Nanobody design against a fungal DUF423-domain-containing protein

The target, a DUF423-domain-containing protein from fungi: MDRETFWKIGASYGAAAVALGAFGAHGLKRHINDPARIANWNTAAHYQLIHAVVVLVAGDHPVAASLLTAGMTMFSGSIYALTLDPARFRFMGPITPLGGLLMIAGWVTLAFSKSGNATRAMRL

The starting nanobody, numbered sequentially along the chain: DVQLVESGGGSVQAGGSLRLSCAASGRGHEILAMAWFRQAPGKEREFVVAITLVNGLTSYADSVKGRFTISVDNAKDTVYLQMNSLKPEDTAVYYCAALAEDKDTGTVYFYWGLGTQVTVSS

Predicted complex (target, then binder):
């Protein structure tokens, strides 16, 4: 994937994370009484927003951006599904820890990379 | 496409050991991570262990920590699962999985193997 594609993914995932976080804070409480499930949803939305921002600006680091994108999709996506319908989506439970590992690997890849054109993204 | 071929399954008594292998093949793909999952009869498929190939990070399910070890061949496309101190509750079909990126498009795909049976008798 190229830099423009990661920009669009990061922006789209960021918008979705804000909407999902708002649903978690206001809408989800009307349908689910379990505080642990609501907390899991909010964690998933927060992680998605944070990693969407990283993907938005990680165009010079495509391996890291791919790991972060796949990781947050699997981590947060599996948690959303398991929160909404745990019986239907319980097969997604094993995907959550793999998503977490991929996000960690993405951050480690960035930590050992040279900084790229971060100032160019700031100018835009 | 990526093909995954598992081997090394079989029967063993409790306390015994087995070594599973998973060979990945396929042109035009870069493998980002490989994992083992398992599915016991009547249960959902569960995560066992994964390794990232770029930096060698691992994550183990709590039920197998200290007993199972994942490792990667220097060829990078084969992973091994050393399973020690096996228990009857480890009986399952073990599936290899890979997360791979198409080098041309950058699209990431998740691939499953066909599985290998592991049976641990008491």
């Amino acid at each position: 994937m190229d830099r423009e594609t990661f920009w669009k993914i990061g922006a789209s995932y960021g918008a979705a994370a804000v909407a999902l976080g708002a649903f978690g804070a206001h809408g989800l409480k009307r349908h689910i009484n379990d505080p642990a499930r609501i907390a899991n949803w909010n964690t998933a939305a927060h992680y998605q927003l944070i990693h969407a921002v990283v993907v938005l600006v990680a165009g010079d680091h495509p391996v890291a951006a791919s790991l972060l994108t796949a990781g947050m999709t699997m981590f947060s996506g599996s948690i959303y599904a398991l929160t909404l319908d745990p019986a239907r989506f319980r097969f997604m439970g094993p995907i959550t820890p793999l998503g977490g590992l991929l996000m960690i690997a993405g951050w480690v890849t960035l930590a050992f990379s040279k900084s790229g054109n971060a100032t160019r993204a700031m100018r835009l | 496409d990526v093909q995954l071929v598992e081997s090394g399954g079989g029967s063993v008594q409790a306390g015994g050991s087995l070594r599973l292998s998973c060979a990945a093949s396929g042109r035009g793909h870069e493998i980002l991570a490989m994992a083992w999952f398992r599915q016991a009869p009547g249960k959902e498929r569960e995560f066992v262990v994964a390794i990232t190939l770029v930096n060698g990070l691992t994550s183990y399910a709590d039920s197998v920590k200290g007993r199972f070890t994942i490792s990667v061949d220097n060829a990078k496309d084969t992973v091994y699962l050393q399973m020690n101190s096996l228990k009857p509750e480890d009986t399952a079909v073990y599936y290899c999985a890979a997360l791979a990126e198409d080098k041309d498009t950058g699209t990431v795909y998740f691939y499953w193997g066909l599985g290998t049976q592991v049976t641990v008798s008491s």

All structures and binding effects described here were computed, and none was measured.

Trial 1. Changing alanine 50 to leucine in CDR2 and threonine 105 to isoleucine in CDR3 made a poorer predicted binder. Both mutations added hydrophobic bulk, but neither the starting design nor the variant could be placed reliably on the target, so there were no contacts to explain the loss. The starting design remained the template.

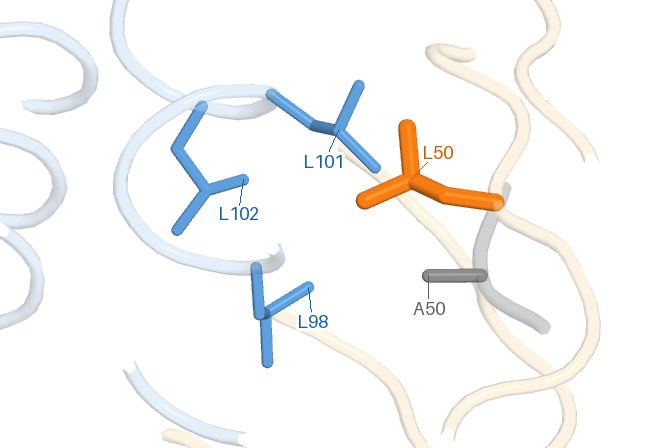
Alanine 50 to leucine near target Leu98, Leu101 and Leu102, with the old side chain in gray, the new one in orange and target residues in blue. Only one of the repeated predictions is pictured each time, with dashes for its possible hydrogen bonds; the description keeps to bonds found in a majority of the models.

Trial 2. Alanine 50 to isoleucine, made alone, also came out behind in the prediction. The binding mode was still unresolved. Both larger side chains tried at this position had now accompanied a loss, hinting at limited room, although only isoleucine had been tested by itself.

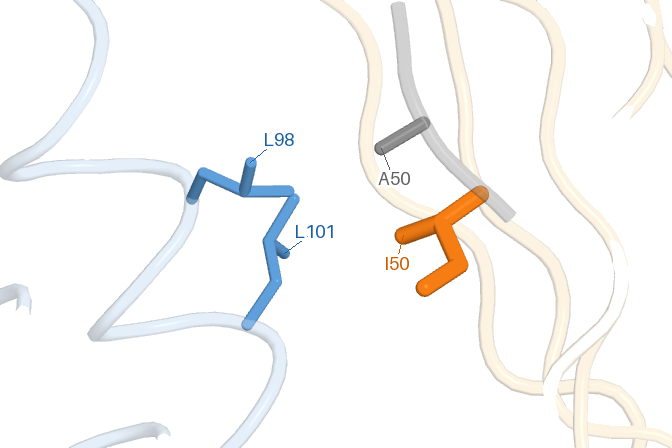
Alanine 50 to isoleucine, with target Leu98 and Leu101.

Trial 3. With asparagine 55 to histidine in CDR2, predicted affinity was lower. The mutation replaced a small amide, able both to donate and to accept hydrogen bonds, with a bulkier ring. Neither version had a dependable position on the target, so the cause stayed open, and asparagine was kept.

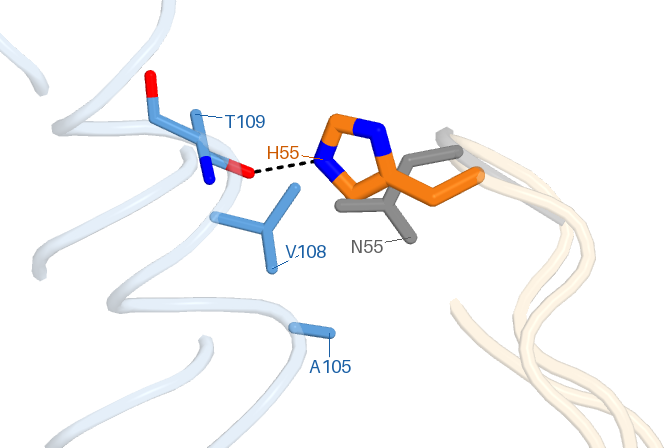
Asparagine 55 to histidine, with target Ala105, Val108 and Thr109.

Trial 4. Mutating valine 54 to tryptophan, also in CDR2, left the nanobody less likely to bind, by the model. A large indole offers much more surface to bury than valine does, but it did not settle the complex into a credible arrangement. The template was unchanged.

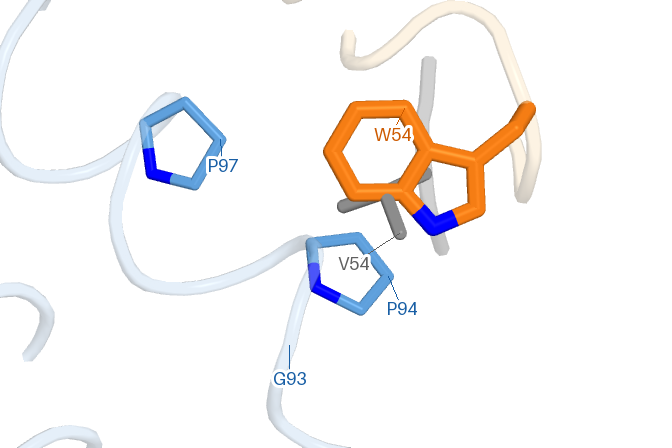
Valine 54 to tryptophan, with the old binder laid onto the new pose and target Gly93, Pro94 and Pro97 drawn.

Trial 5. The pairing of leucine 32 to alanine in CDR1 with threonine 52 to aspartate in CDR2 was inferior by the score. One mutation removed hydrophobic surface and the other introduced a negative charge. With the docking still uncertain, the loss could not be assigned to either, and both were dropped.

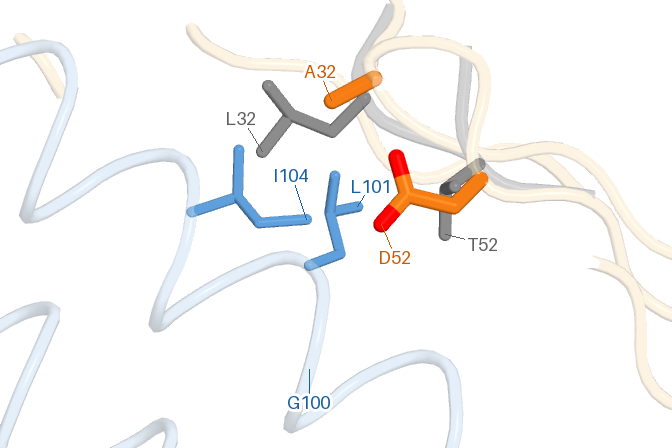
Threonine 52 to aspartate and leucine 32 to alanine, with the old binder laid onto the new pose and target Gly100, Leu101 and Ile104 drawn.

Trial 6. Glutamate 101 to arginine in CDR3 gave higher predicted affinity. The nanobody now adopted a well-defined position, in which its Arg101 grazed target Met1 and Ser66. Such light contacts hardly explained the gain by themselves. Removing the negative charge may have helped, as may arginine's longer reach and its ability to donate hydrogen bonds. This variant became the template.

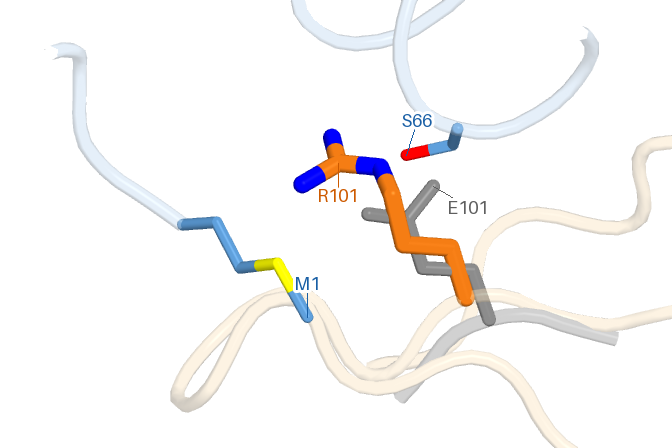
Glutamate 101 to arginine, with target Met1 and Ser66.

Trial 7. Leucine 57 to glutamine in CDR2 produced a poorer predicted binder. In the template, Leu57 had rested against Ile104, Ala105 and Val108 of the target, a nonpolar patch on a helix. With glutamine, the model lost its clear placement of the nanobody. The two side chains are broadly similar in size, so the likely problem was putting a polar amide on a surface that offered it few hydrogen-bonding partners. Leucine stayed.

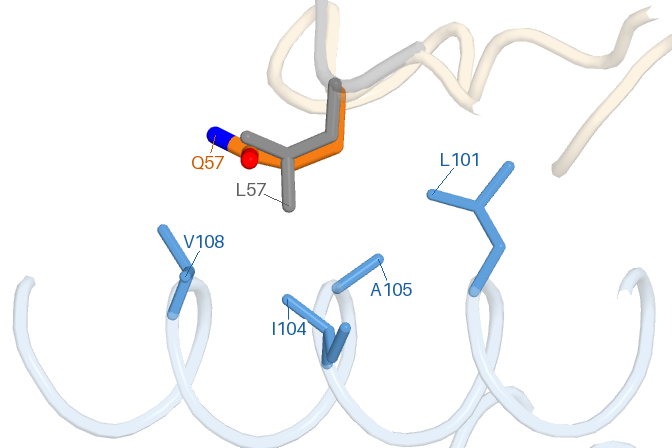
Leucine 57 to glutamine, with target Leu101, Ile104, Ala105 and Val108.

Trial 8. Together, glutamate 30 to threonine in CDR1 and threonine 107 to isoleucine in CDR3 came out far ahead in the prediction. The binder's Glu30 had brushed target Val63, whereas Thr30 made no consistent contact. Its Ile107 only skimmed target Met1, as Thr107 had done, and its Leu99 lost contact with target Ala70.

These contacts did not account for so large a gain. Taking a carboxylate away from a nonpolar surface may have helped, or isoleucine may have steadied CDR3, but neither mutation was tested alone. Both were carried into the new template.

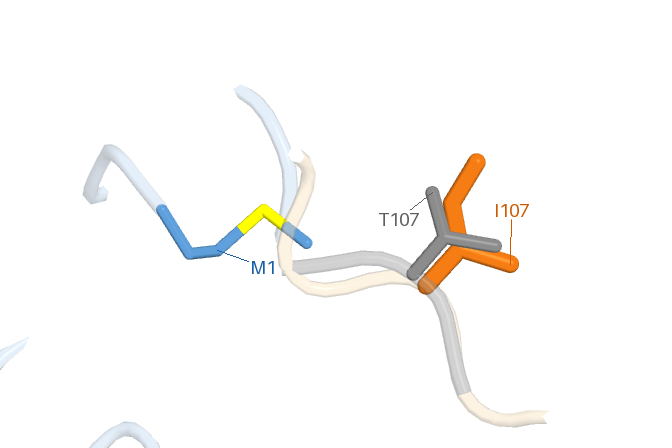
Threonine 107 to isoleucine, with target Met1.

Trial 9. When serine 59 to phenylalanine in CDR2 was combined with glycine 106 to tyrosine in CDR3, predicted affinity was much lower. The binder's Ser59 had lain against target Leu101, and its Gly106 had been just within reach of target Met1 and Ser66. With aromatic rings replacing these very small residues, the complex no longer had a trustworthy geometry. Crowding at either site was plausible, and the pair was discarded.

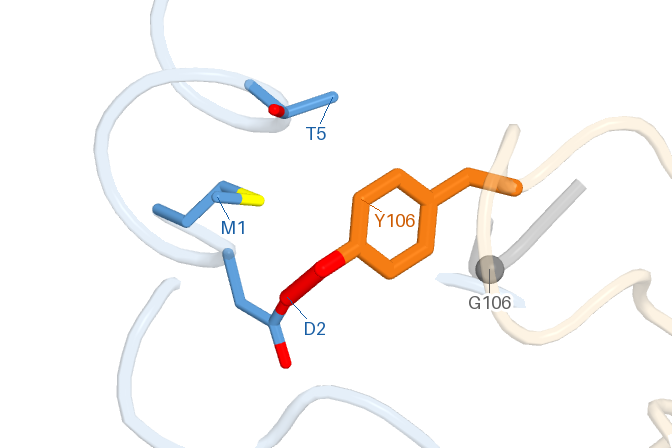
Glycine 106 to tyrosine, with target Met1, Asp2 and Thr5.

Trial 10. A variant carrying leucine 57 to tyrosine in CDR2 and leucine 99 to aspartate in CDR3 was far less likely to bind, by the model. The template's Leu57 had covered target Ile104, Ala105 and Val108, while its Leu99 had met target Leu102. The variant could not be docked with any certainty.

Aspartate would be costly to bury against a leucine, and tyrosine, like glutamine before it, may have suited the patch under position 57 less well than an aliphatic side chain. Their shares of the loss could not be separated, and the template stood.

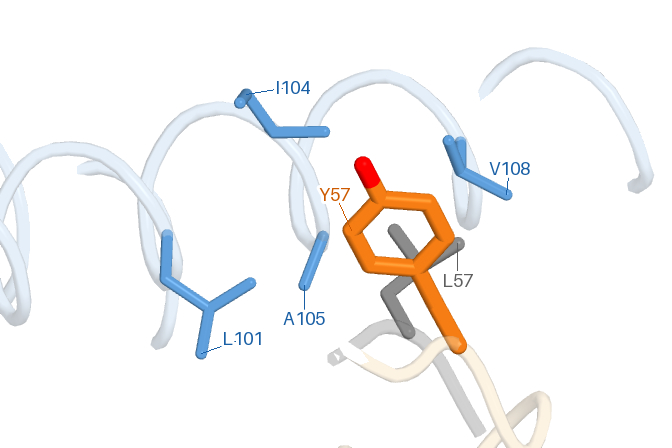
Leucine 57 to tyrosine, with target Leu101, Ile104, Ala105 and Val108.

Trial 11. Valine 54 to phenylalanine in CDR2, along with isoleucine 107 to leucine in CDR3, fell behind the template in the prediction. The binder's Phe54 kept valine's contact with target Val63 and extended to target Thr109, while Leu107 gave up the faint contact with target Met1. Elsewhere, binder Leu99 regained target Ala70, and binder Asn55 stopped packing against target Ala105.

Together with the earlier tryptophan result, this suggested that position 54 had little use for an aromatic ring, although the mutation at 107 could also have been responsible. Neither was retained.

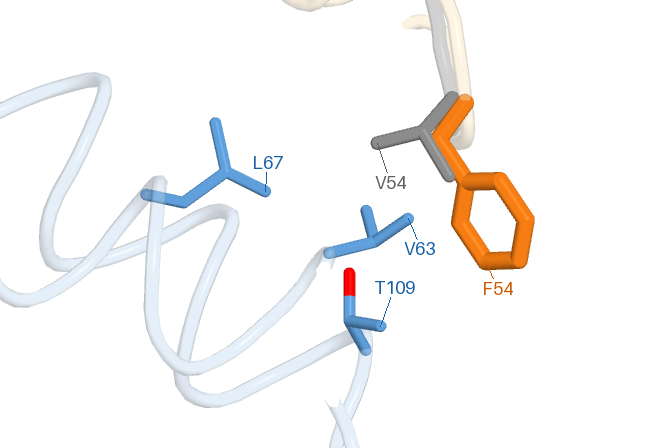
Valine 54 to phenylalanine, with target Val63, Leu67 and Thr109.

Trial 12. Glycine 106 to phenylalanine, on its own, made a much poorer predicted binder. Where glycine had lightly touched target Met1 and Ser66, the ring settled against Met1 alone, and binder Leu99 picked up target Met74. The added packing did not explain the loss. Glycine may have allowed a backbone turn or a close approach that a bulky residue could not, which would also fit the tyrosine variant in trial 9. Gly106 was kept.

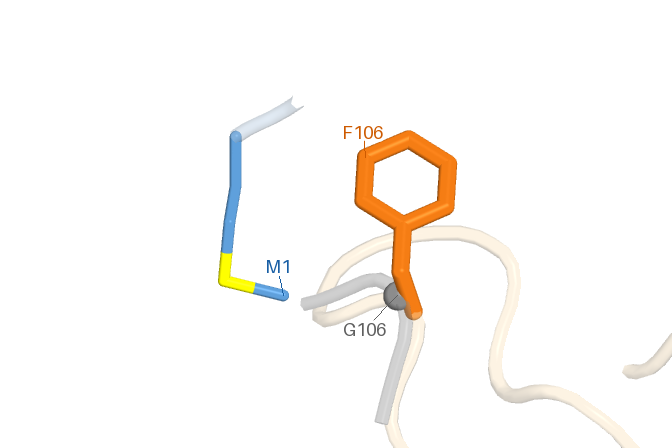
Glycine 106 to phenylalanine, with target Met1.

Trial 13. Threonine 52 to isoleucine in CDR2 was markedly inferior by the score. Threonine had sat against target Leu101 and Ala105, and isoleucine kept these while also reaching target Leu67 and Leu102. Binder Leu99 again met target Ala70, and binder Asn55 lost its packing against target Ala105. A hydrophobic residue should have suited these surroundings chemically, so the longer side chain may simply have overfilled the space. The template stayed as it was.

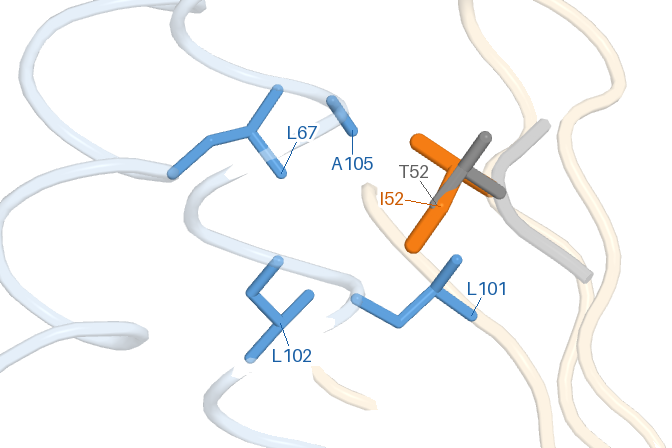
Threonine 52 to isoleucine, with target Leu67, Leu101, Leu102 and Ala105.

Trial 14. With threonine 52 to valine, predicted affinity was essentially unchanged. Valine, which has nearly the shape of threonine, contacted target Leu101 and Ala105 and added Leu67, without reaching Leu102. The shifts at binder Leu99 and Asn55 seen with isoleucine recurred, so they were unlikely to explain that variant's large loss. The hydroxyl appeared dispensable, and isoleucine's extra carbon was the more probable cause. Thr52 remained in the template.

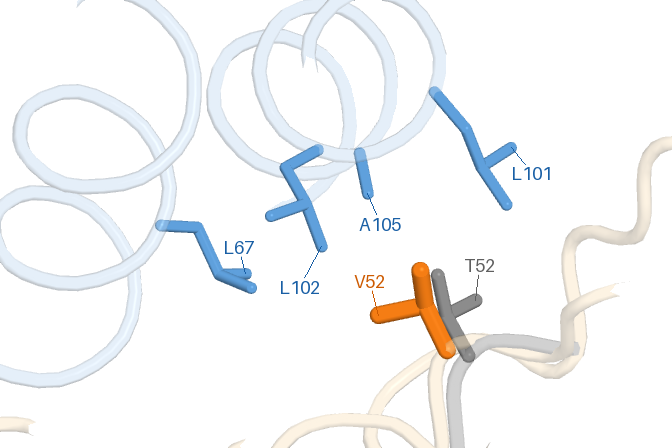
Threonine 52 to valine, with target Leu67, Leu101, Leu102 and Ala105.

Trial 15. Leucine 99 to valine in CDR3 yielded a better predicted binder. The shorter side chain preserved the contact with target Leu102, and nearby residues joined in: the binder's Val108 now packed against target Ala70, and its Phe110 against target Ile95. Trimming position 99 while keeping it hydrophobic probably let the rest of the loop lie closer to the target. The mutation was kept.

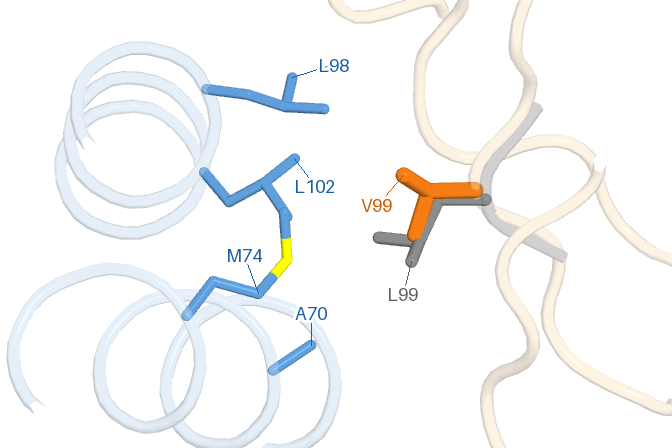
Leucine 99 to valine, with target Ala70, Met74, Leu98 and Leu102.

That variant was the best of the run and came out far ahead of the start in the prediction, with a confidently modelled interface. It carried glutamate 30 to threonine, leucine 99 to valine, glutamate 101 to arginine and threonine 107 to isoleucine.

Its sequence was: DVQLVESGGGSVQAGGSLRLSCAASGRGHTILAMAWFRQAPGKEREFVVAITLVNGLTSYADSVKGRFTISVDNAKDTVYLQMNSLKPEDTAVYYCAAVARDKDTGIVYFYWGLGTQVTVSS

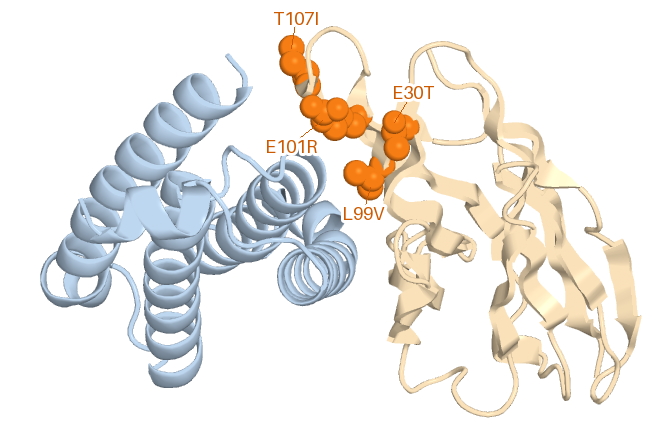
The whole final complex, with the target in pale blue, the binder in pale orange and the side chains that differ from the start as orange spheres.

Overall, the predictions favored a close hydrophobic fit against a largely nonpolar, helical face of the target. From the binder's framework, Phe37 covered target Pro94, Ile95 and Leu98, Phe47 covered Pro94, Pro97 and Leu98, and Glu44 lay against Arg90. In CDR1, Leu32 met target Leu67, and in CDR3, Val108 met target Ala70 while Phe110 spanned Met74, Ile95 and Leu98. None of these binder positions was varied alone, so their importance rested on the modelled structure.

Among the positions tested, the model preferred leucine at 57 for target Ile104, Ala105 and Val108, and a compact valine at 99 for target Leu102. Position 52 accepted threonine or valine against target Leu101 and Ala105, with the small Ser59 also resting on Leu101. Polar residues served where they had partners: binder Asn55 hydrogen-bonded to the backbone of target Ala105 and to Thr109, and binder Arg101 to target Ser66. Thr30 and Ile107 were favored as a pair, though neither made a firm contact.

The predictions argued against glutamate at binder position 101, glutamine at 57 and an aromatic ring in place of Gly106, and against isoleucine at 52. Less certainly, they also disfavored extra bulk at 50, 54, 55 and 59, and aspartate at 52 or 99. On this target they favored side chains sized to the available space over those that merely reached more of the surface.